A nanobody against an archaeal peptidyl-tRNA hydrolase

The surface this nanobody covers on archaeal peptidyl-tRNA hydrolase consists of an exposed strand edge, the helices beside it and their connecting loops. The binder's CDR3 loop lies along the strand and pairs with it backbone to backbone. All structures and binding effects here are predictions from modelled interfaces, and none has been measured.

Target: MNSADDEIKFVVVVRKDLGMGVGKIAGQVGHACSTVVWENPDRVANWFKYGNQKKAILKVQSESELIEIIKKAQAYGIITTIIRDAGKTQIEPNTMTCCGFGPDYSTKLDRLTGHLKLL

Starting nanobody: QVQLQESGGGLVQAGGSLRLSCAASRSTDINIDINWYRQPPGMQRELVATITSDGSTNYADSVKGRFTISRDRARNTVYLQMNSLKPEDTGVYYCNAELFVLGGLAIILYWGQGTQVTVSS

In silico complex, binder last:
Amino acid sequence: MNSADDEIKFVVVVRKDLGMGVGKIAGQVGHACSTVVWENPDRVANWFKYGNQKKAILKVQSESELIEIIKKAQAYGIITTIIRDAGKTQIEPNTMTCCGFGPDYSTKLDRLTGHLKLL
Amino acid sequence: QVQLQESGGGLVQAGGSLRLSCAASRSTDINIDINWYRQPPGMQRELVATITSDGSTNYADSVKGRFTISRDRARNTVYLQMNSLKPEDTGVYYCNAELFVLGGLAIILYWGQGTQVTVSS
Repeated sequence: MNSADDEIKFVVVVRKDLGMGVGKIAGQVGHACSTVVWENPDRVANWFKYGNQKKAILKVQSESELIEIIKKAQAYGIITTIIRDAGKTQIEPNTMTCCGFGPDYSTKLDRLTGHLKLL
Repeated sequence: QVQLQESGGGLVQAGGSLRLSCAASRSTDINIDINWYRQPPGMQRELVATITSDGSTNYADSVKGRFTISRDRARNTVYLQMNSLKPEDTGVYYCNAELFVLGGLAIILYWGQGTQVTVSS
């Protein structure tokens, strides 16, 4: 894998099957972003300095599909941030709603999520 | 952030013992569960043992009575004592940390690089 234009991005994969409203999705994605930054300052530094905090927000249609992506991310050594819901909406408590991957190089992340569609 | 480094793997005859170490870059006393996984040749990673931040332990059925997970709080290190080893215990052993934040609603996964365990007959 070689790219002279490889960029740094953060990918968030959202469970579209849950039927979350746009405000809820935005909040859950926000949790992924703020959590990875707060807990991993050294890892995100280049994403901030050189990557302009680039993000891609993608979707899957099931929990099992998201779990398979999480397993693959572990094999690639990609930071994984799982976000669950408190259950104050119409979905069950502690339901996994989205997962953040990275930040990392786009070529590496595309191996993991390049087949997924944008939200 | 958490960095994990495994050590203590090696070649051992069946019936033997090994102690694996997982050194963490920070304290694991609060909101961090430490897991040992193993990946047998050609297979997916499987959970072997867990020690939670409050000290509770859990084991896969295949290793109960033979493996013991423990924590040295002063050294930020978690151990996996493996006794009565069998050839089927062969694999790469990985240390995994689950960091629970946002009141338990966010989980960050951290992995070590792995240490090889080979059990010969």

Numbering is sequential along each chain and follows no antibody scheme. Initially, binder residues L105, I107 and L109 make backbone hydrogen bonds to target residues R84, I82 and T80, respectively, while the binder's L99, V101 and I108 rest against the target's helical E39. Each round mutates the running best and is compared with it.

Round 1 tries L102->F + I108->L in CDR3, and the modelled interaction gets weaker. The phenylalanine leaves target H31, where L102 sat, for T35. L108 keeps the isoleucine's contacts with target T35 and E39 and adds T81. Both replacements are hydrophobic, so shape may be the difficulty. The starting design remains the running best.

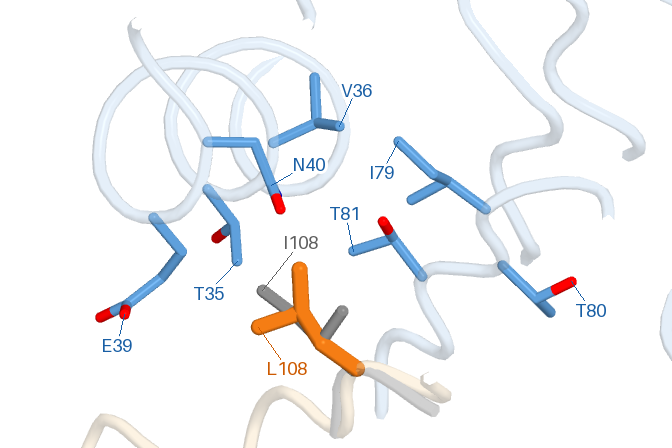
I108->L beside target T35, E39 and T81, with the old side chain gray, the new one orange and target residues blue. The close-ups each come from a single predicted structure, whose polar contacts are dashed; the text follows the consensus of the predictions, so the two can differ.

In round 2, L105->F + Y110->W is predicted to be severely damaging. L105 lay against target R84 and A86, whereas F105 meets H31 and I83 and loses the backbone bond to R84. W110 gives up the tyrosine's hydrogen bond to target N40 and moves to Q74. The whole pose changes, suggesting that the original arrangement cannot accommodate this bulkier pair, and neither is kept.

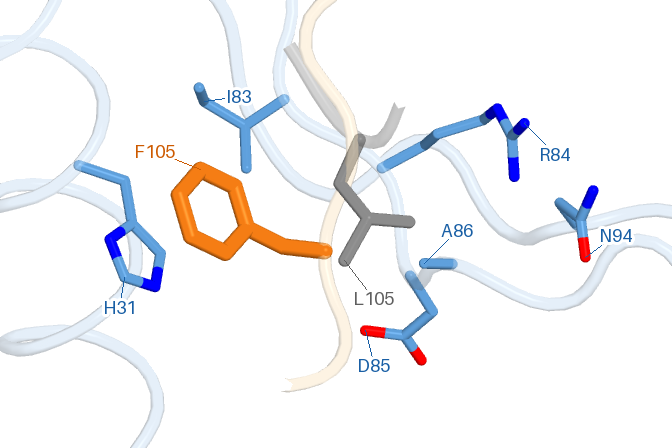
L105->F with target H31, I83, R84 and A86.

With F100->Y + L109->F in round 3, predicted affinity increases. Position 100 only grazes target R84 before and after. F109 preserves the backbone bond to target T80 and the contact with I82, and now also lies against Q74, while binder I108 picks up target T81. A broad ring spanning strand and helix is a plausible source of the gain, although the mutations are not separated. Both enter the running best.

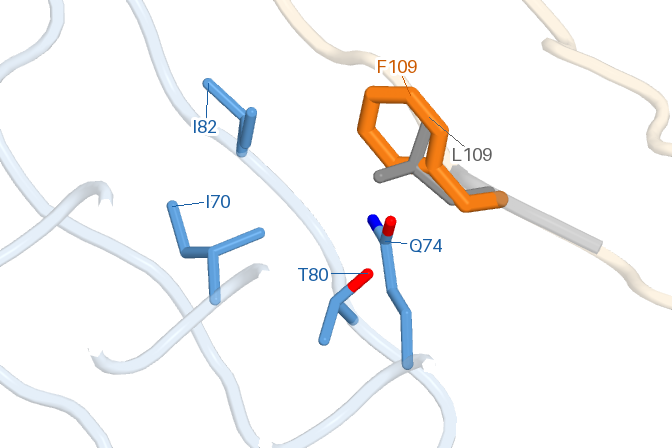
L109->F among target I70, Q74, T80 and I82.

Round 4 brings G104->L + Y110->S, and predicted affinity decreases sharply. No reliable binding arrangement emerges. The backbone of G104 had hydrogen-bonded to target R84, and Y110 had bonded to N40 while lying against N40 and R43. Leucine might strain the loop and serine might leave a gap, but the cause is unresolved. The pair is discarded.

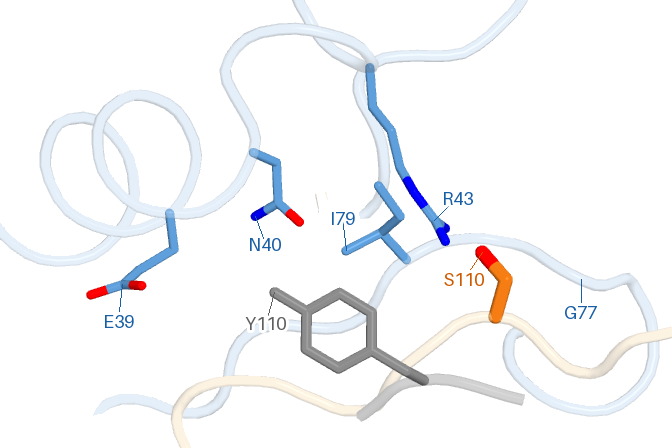
Y110->S, laid onto the earlier pose, near target N40 and R43.

The mutations of round 5, L102->S + Y110->W, weaken the modelled interaction. S102 replaces nonpolar contact with target H31 by a hydrogen bond. W110 covers target N40, R43 and I79 but loses the bond to N40, and the binder's Q1 and V2 lose bonds to target D42 and R43. The larger ring may displace the nanobody's N-terminus. The running best stands.

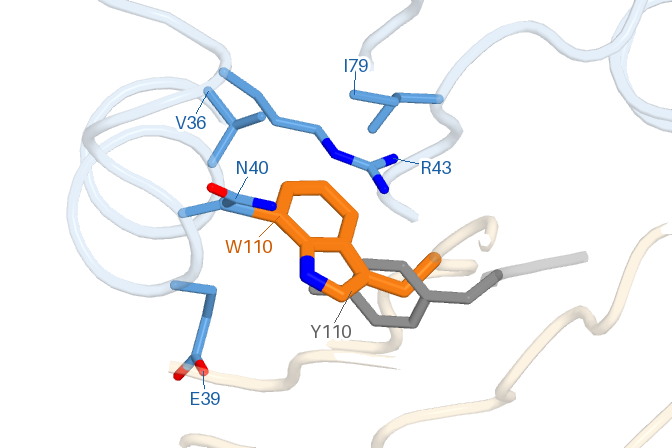
Y110->W beside target N40, R43 and I79.

Round 6 tests L99->K + Y110->T, which is predicted to be advantageous. K99 lies against target E39 as leucine did and adds a salt bridge, since lysine offers a nonpolar stem with a positive tip. T110 only brushes target N40 and I79. The framework also adjusts: binder Q1 trades its bonds to E39 and D42 for contact with P41, binder Q3 bonds to D42, and binder Q44 reaches A75. Charge pairing and the smaller residue could each contribute, and both mutations are carried forward.

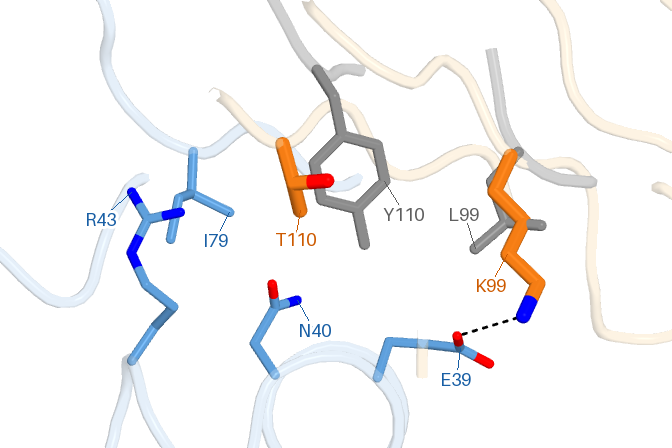
L99->K and Y110->T with target E39, N40, R43 and I79.

For N96->T + L105->N in round 7, the modelled interaction gets much weaker, and the complex cannot be placed with confidence. N96 had only skimmed target Q74, whereas L105 held the end of the strand pairing at R84 and A86. A polar amide in place of that leucine is the likelier cause, though it is not tested alone. Neither is retained.

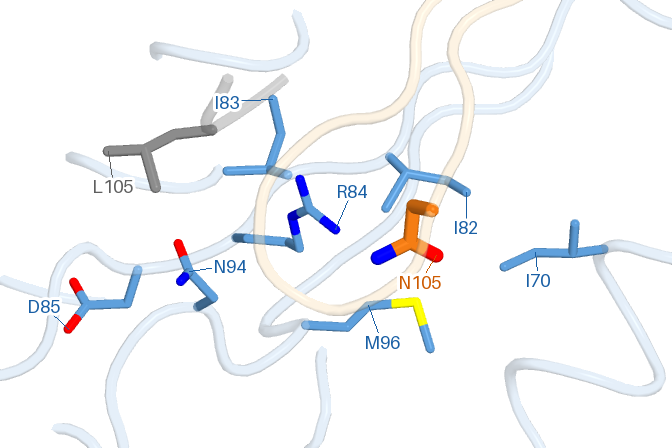
L105->N, laid onto the earlier pose, near target I82, R84 and D85.

Predicted affinity decreases in round 8, with L105->M + I107->M. Both backbone bonds to the strand survive, and M107 gains contact with target I82, but M105 shifts from R84 and A86 to D85. Flexible methionines may fit this edge less snugly than branched side chains, so the running best is unchanged.

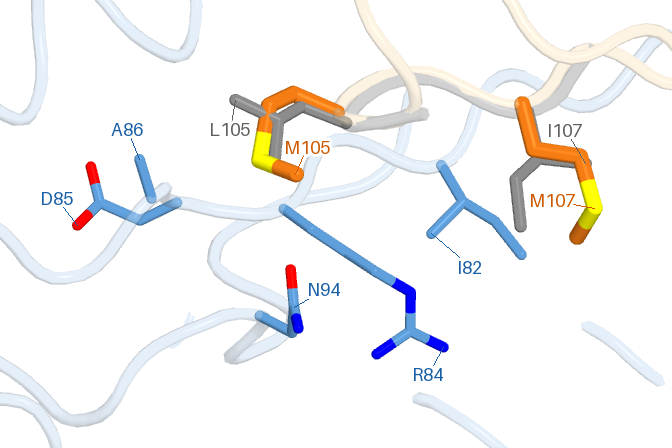
L105->M and I107->M along target I82, R84, D85 and A86.

Round 9 combines Y100->L + L105->A and is predicted to be very damaging, leaving no dependable pose. Y100 had no persistent target contact, though it could support the loop's shape. Alanine lacks the reach that let L105 cover target R84 and A86, which may explain the loss. The pair is dropped.

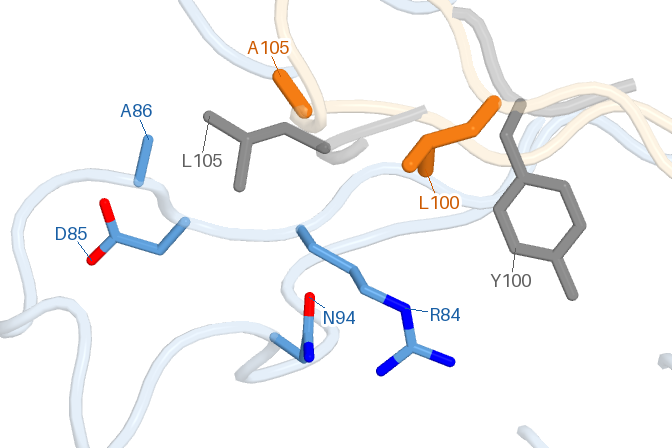
Y100->L and L105->A, with target R84, D85, A86 and N94.

G104->N, alone in round 10, is predicted to be tolerated, with essentially no change. Glycine was by now only at the fringe of target R84, and asparagine finds no lasting partner. The position evidently need not be glycine, but the running best keeps it.

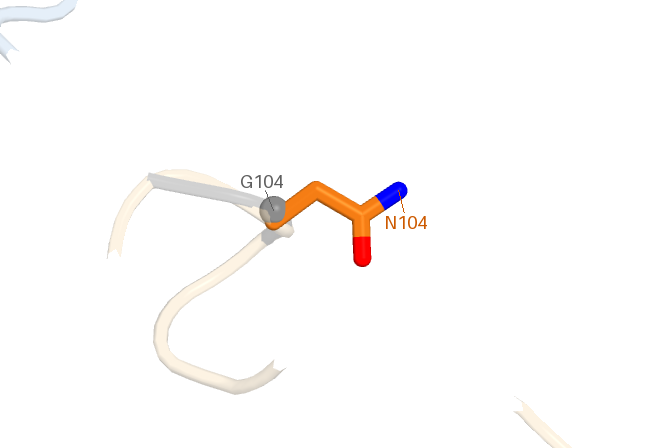
G104->N, with no target residue close enough to be drawn.

In round 11, L105->E + F109->L makes the modelled interaction far weaker, and no trustworthy pose remains. Glutamate puts a charge where leucine covered target R84 and A86, close to the acidic D85. Position 109 loses the ring that lay across target Q74, T80 and I82. Since the starting design has a defined pose with L109, glutamate is the stronger suspect. Both are set aside.

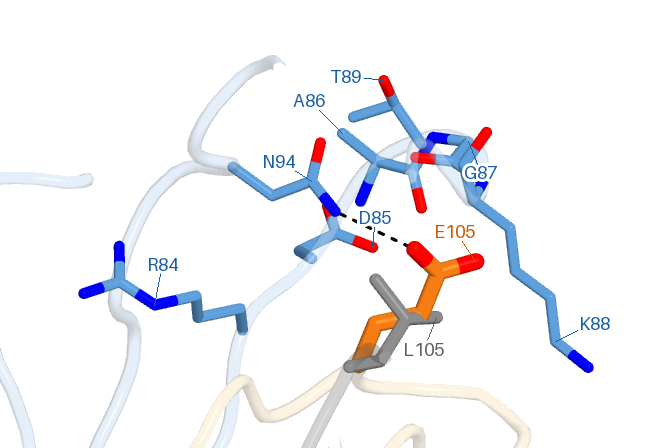
L105->E near target R84, D85, A86 and K88.

Round 12 makes the single mutation F109->M, and predicted affinity decreases steeply. Methionine retains the backbone bond to target T80 and touches Q74, but no longer covers T80 or I82. Hydrophobicity alone appears insufficient without the ring's breadth, and F109 stays.

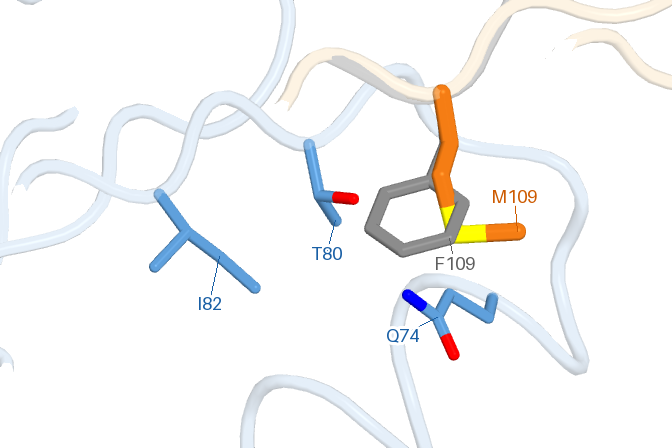
F109->M with target Q74, T80 and I82.

With N96->Q in round 13, the modelled interaction gets stronger. Asparagine at this CDR3 position was at the limit of contact with target Q74, and glutamine, one methylene longer, hydrogen-bonds to it. Binder Q1 and T110 also gain hydrogen bonds to target E39 and N40, respectively. The extra reach seems to let the amides meet, and Q96 joins the running best.

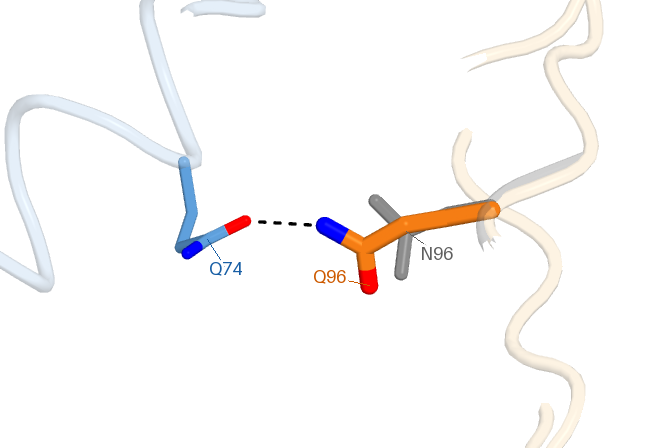
N96->Q beside target Q74.

V101->G + I108->L, in round 14, is predicted to be strongly damaging and yields no credible placement. V101 had made only glancing contact with target T35 and E39, while I108 sat against T35, V36, E39 and I79. Glycine may loosen the loop, and leucine lacks the beta branching that suits a strand. Neither mutation is adopted.

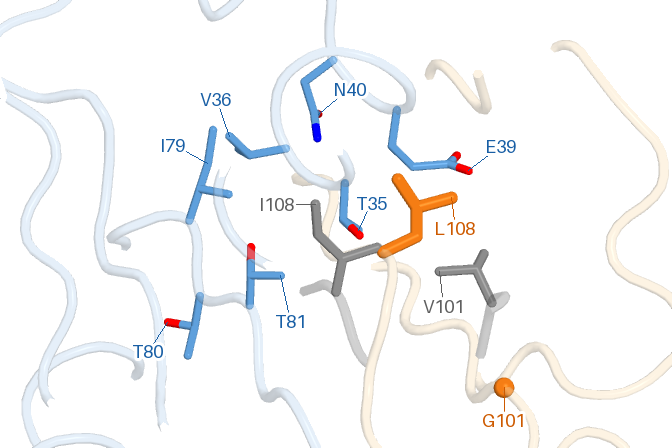
I108->L and V101->G, laid onto the earlier pose, near target T35, V36, E39 and I79.

Round 15 introduces F109->K + T110->M, and predicted affinity drops a long way. K109 keeps only the backbone bond to target T80, abandoning the ring's contacts with Q74, T80 and I82. M110 touches target E39 and N40 but cannot reproduce the threonine's hydrogen bond to N40. Either loss could matter, and the running best is kept.

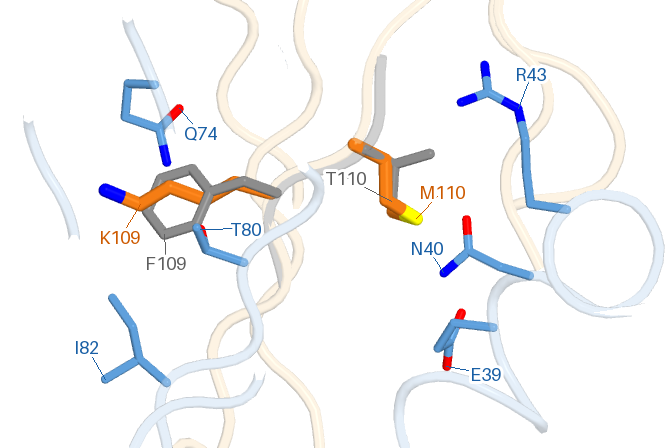
F109->K and T110->M with target E39, N40, Q74, T80 and I82.

After F109->V in round 16, the modelled interaction is much weaker. Valine also keeps just the backbone bond to target T80. Elsewhere, binder Q1, Q44 and R45 lose interactions with target E39, Y76 and A75, respectively, suggesting that the ring helps seat the framework too. Valine is not kept.

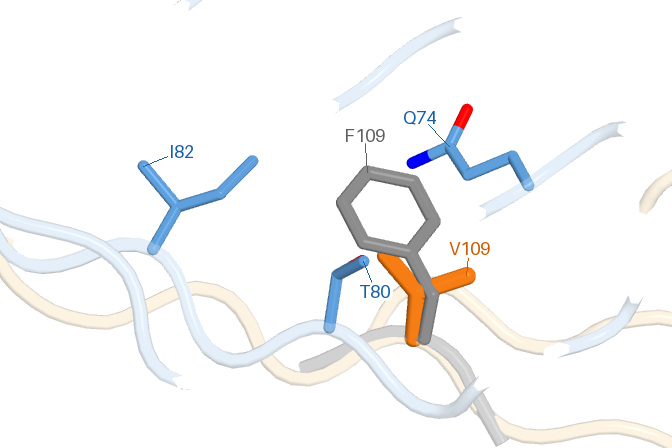
F109->V with target Q74, T80 and I82.

The best design overall is that of round 13. It carries N96->Q + L99->K + F100->Y + L109->F + Y110->T and is predicted, in a confidently modelled complex, to bind far better than the start.

Final nanobody: QVQLQESGGGLVQAGGSLRLSCAASRSTDINIDINWYRQPPGMQRELVATITSDGSTNYADSVKGRFTISRDRARNTVYLQMNSLKPEDTGVYYCQAEKYVLGGLAIIFTWGQGTQVTVSS

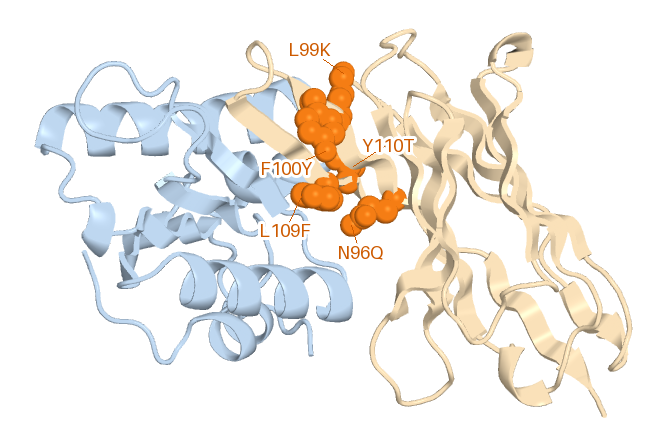
The whole final complex, with the target pale blue, the binder pale orange and side chains that differ from the start as orange spheres.

The predictions favor a CDR3 that pairs with the target's strand at T80, I82 and R84 through binder positions 109, 107 and 105. The clearest side-chain preference is phenylalanine at 109, covering target Q74, T80 and I82, followed by glutamine at 96, long enough to bond to Q74. Evidence from paired mutations supports leucine at 105 against R84 and A86, isoleucine at 108 against T35, V36, E39 and I79, leucine at 102 against H31, lysine at 99 opposite E39, and threonine at 110 beside N40. The binder's framework completes the interface around target D42 and Q74 to I78.

The predictions disfavor methionine, valine or lysine in place of the ring at 109. Replacing L105 or putting tryptophan at 110 also looks risky, although those changes always come with a second mutation.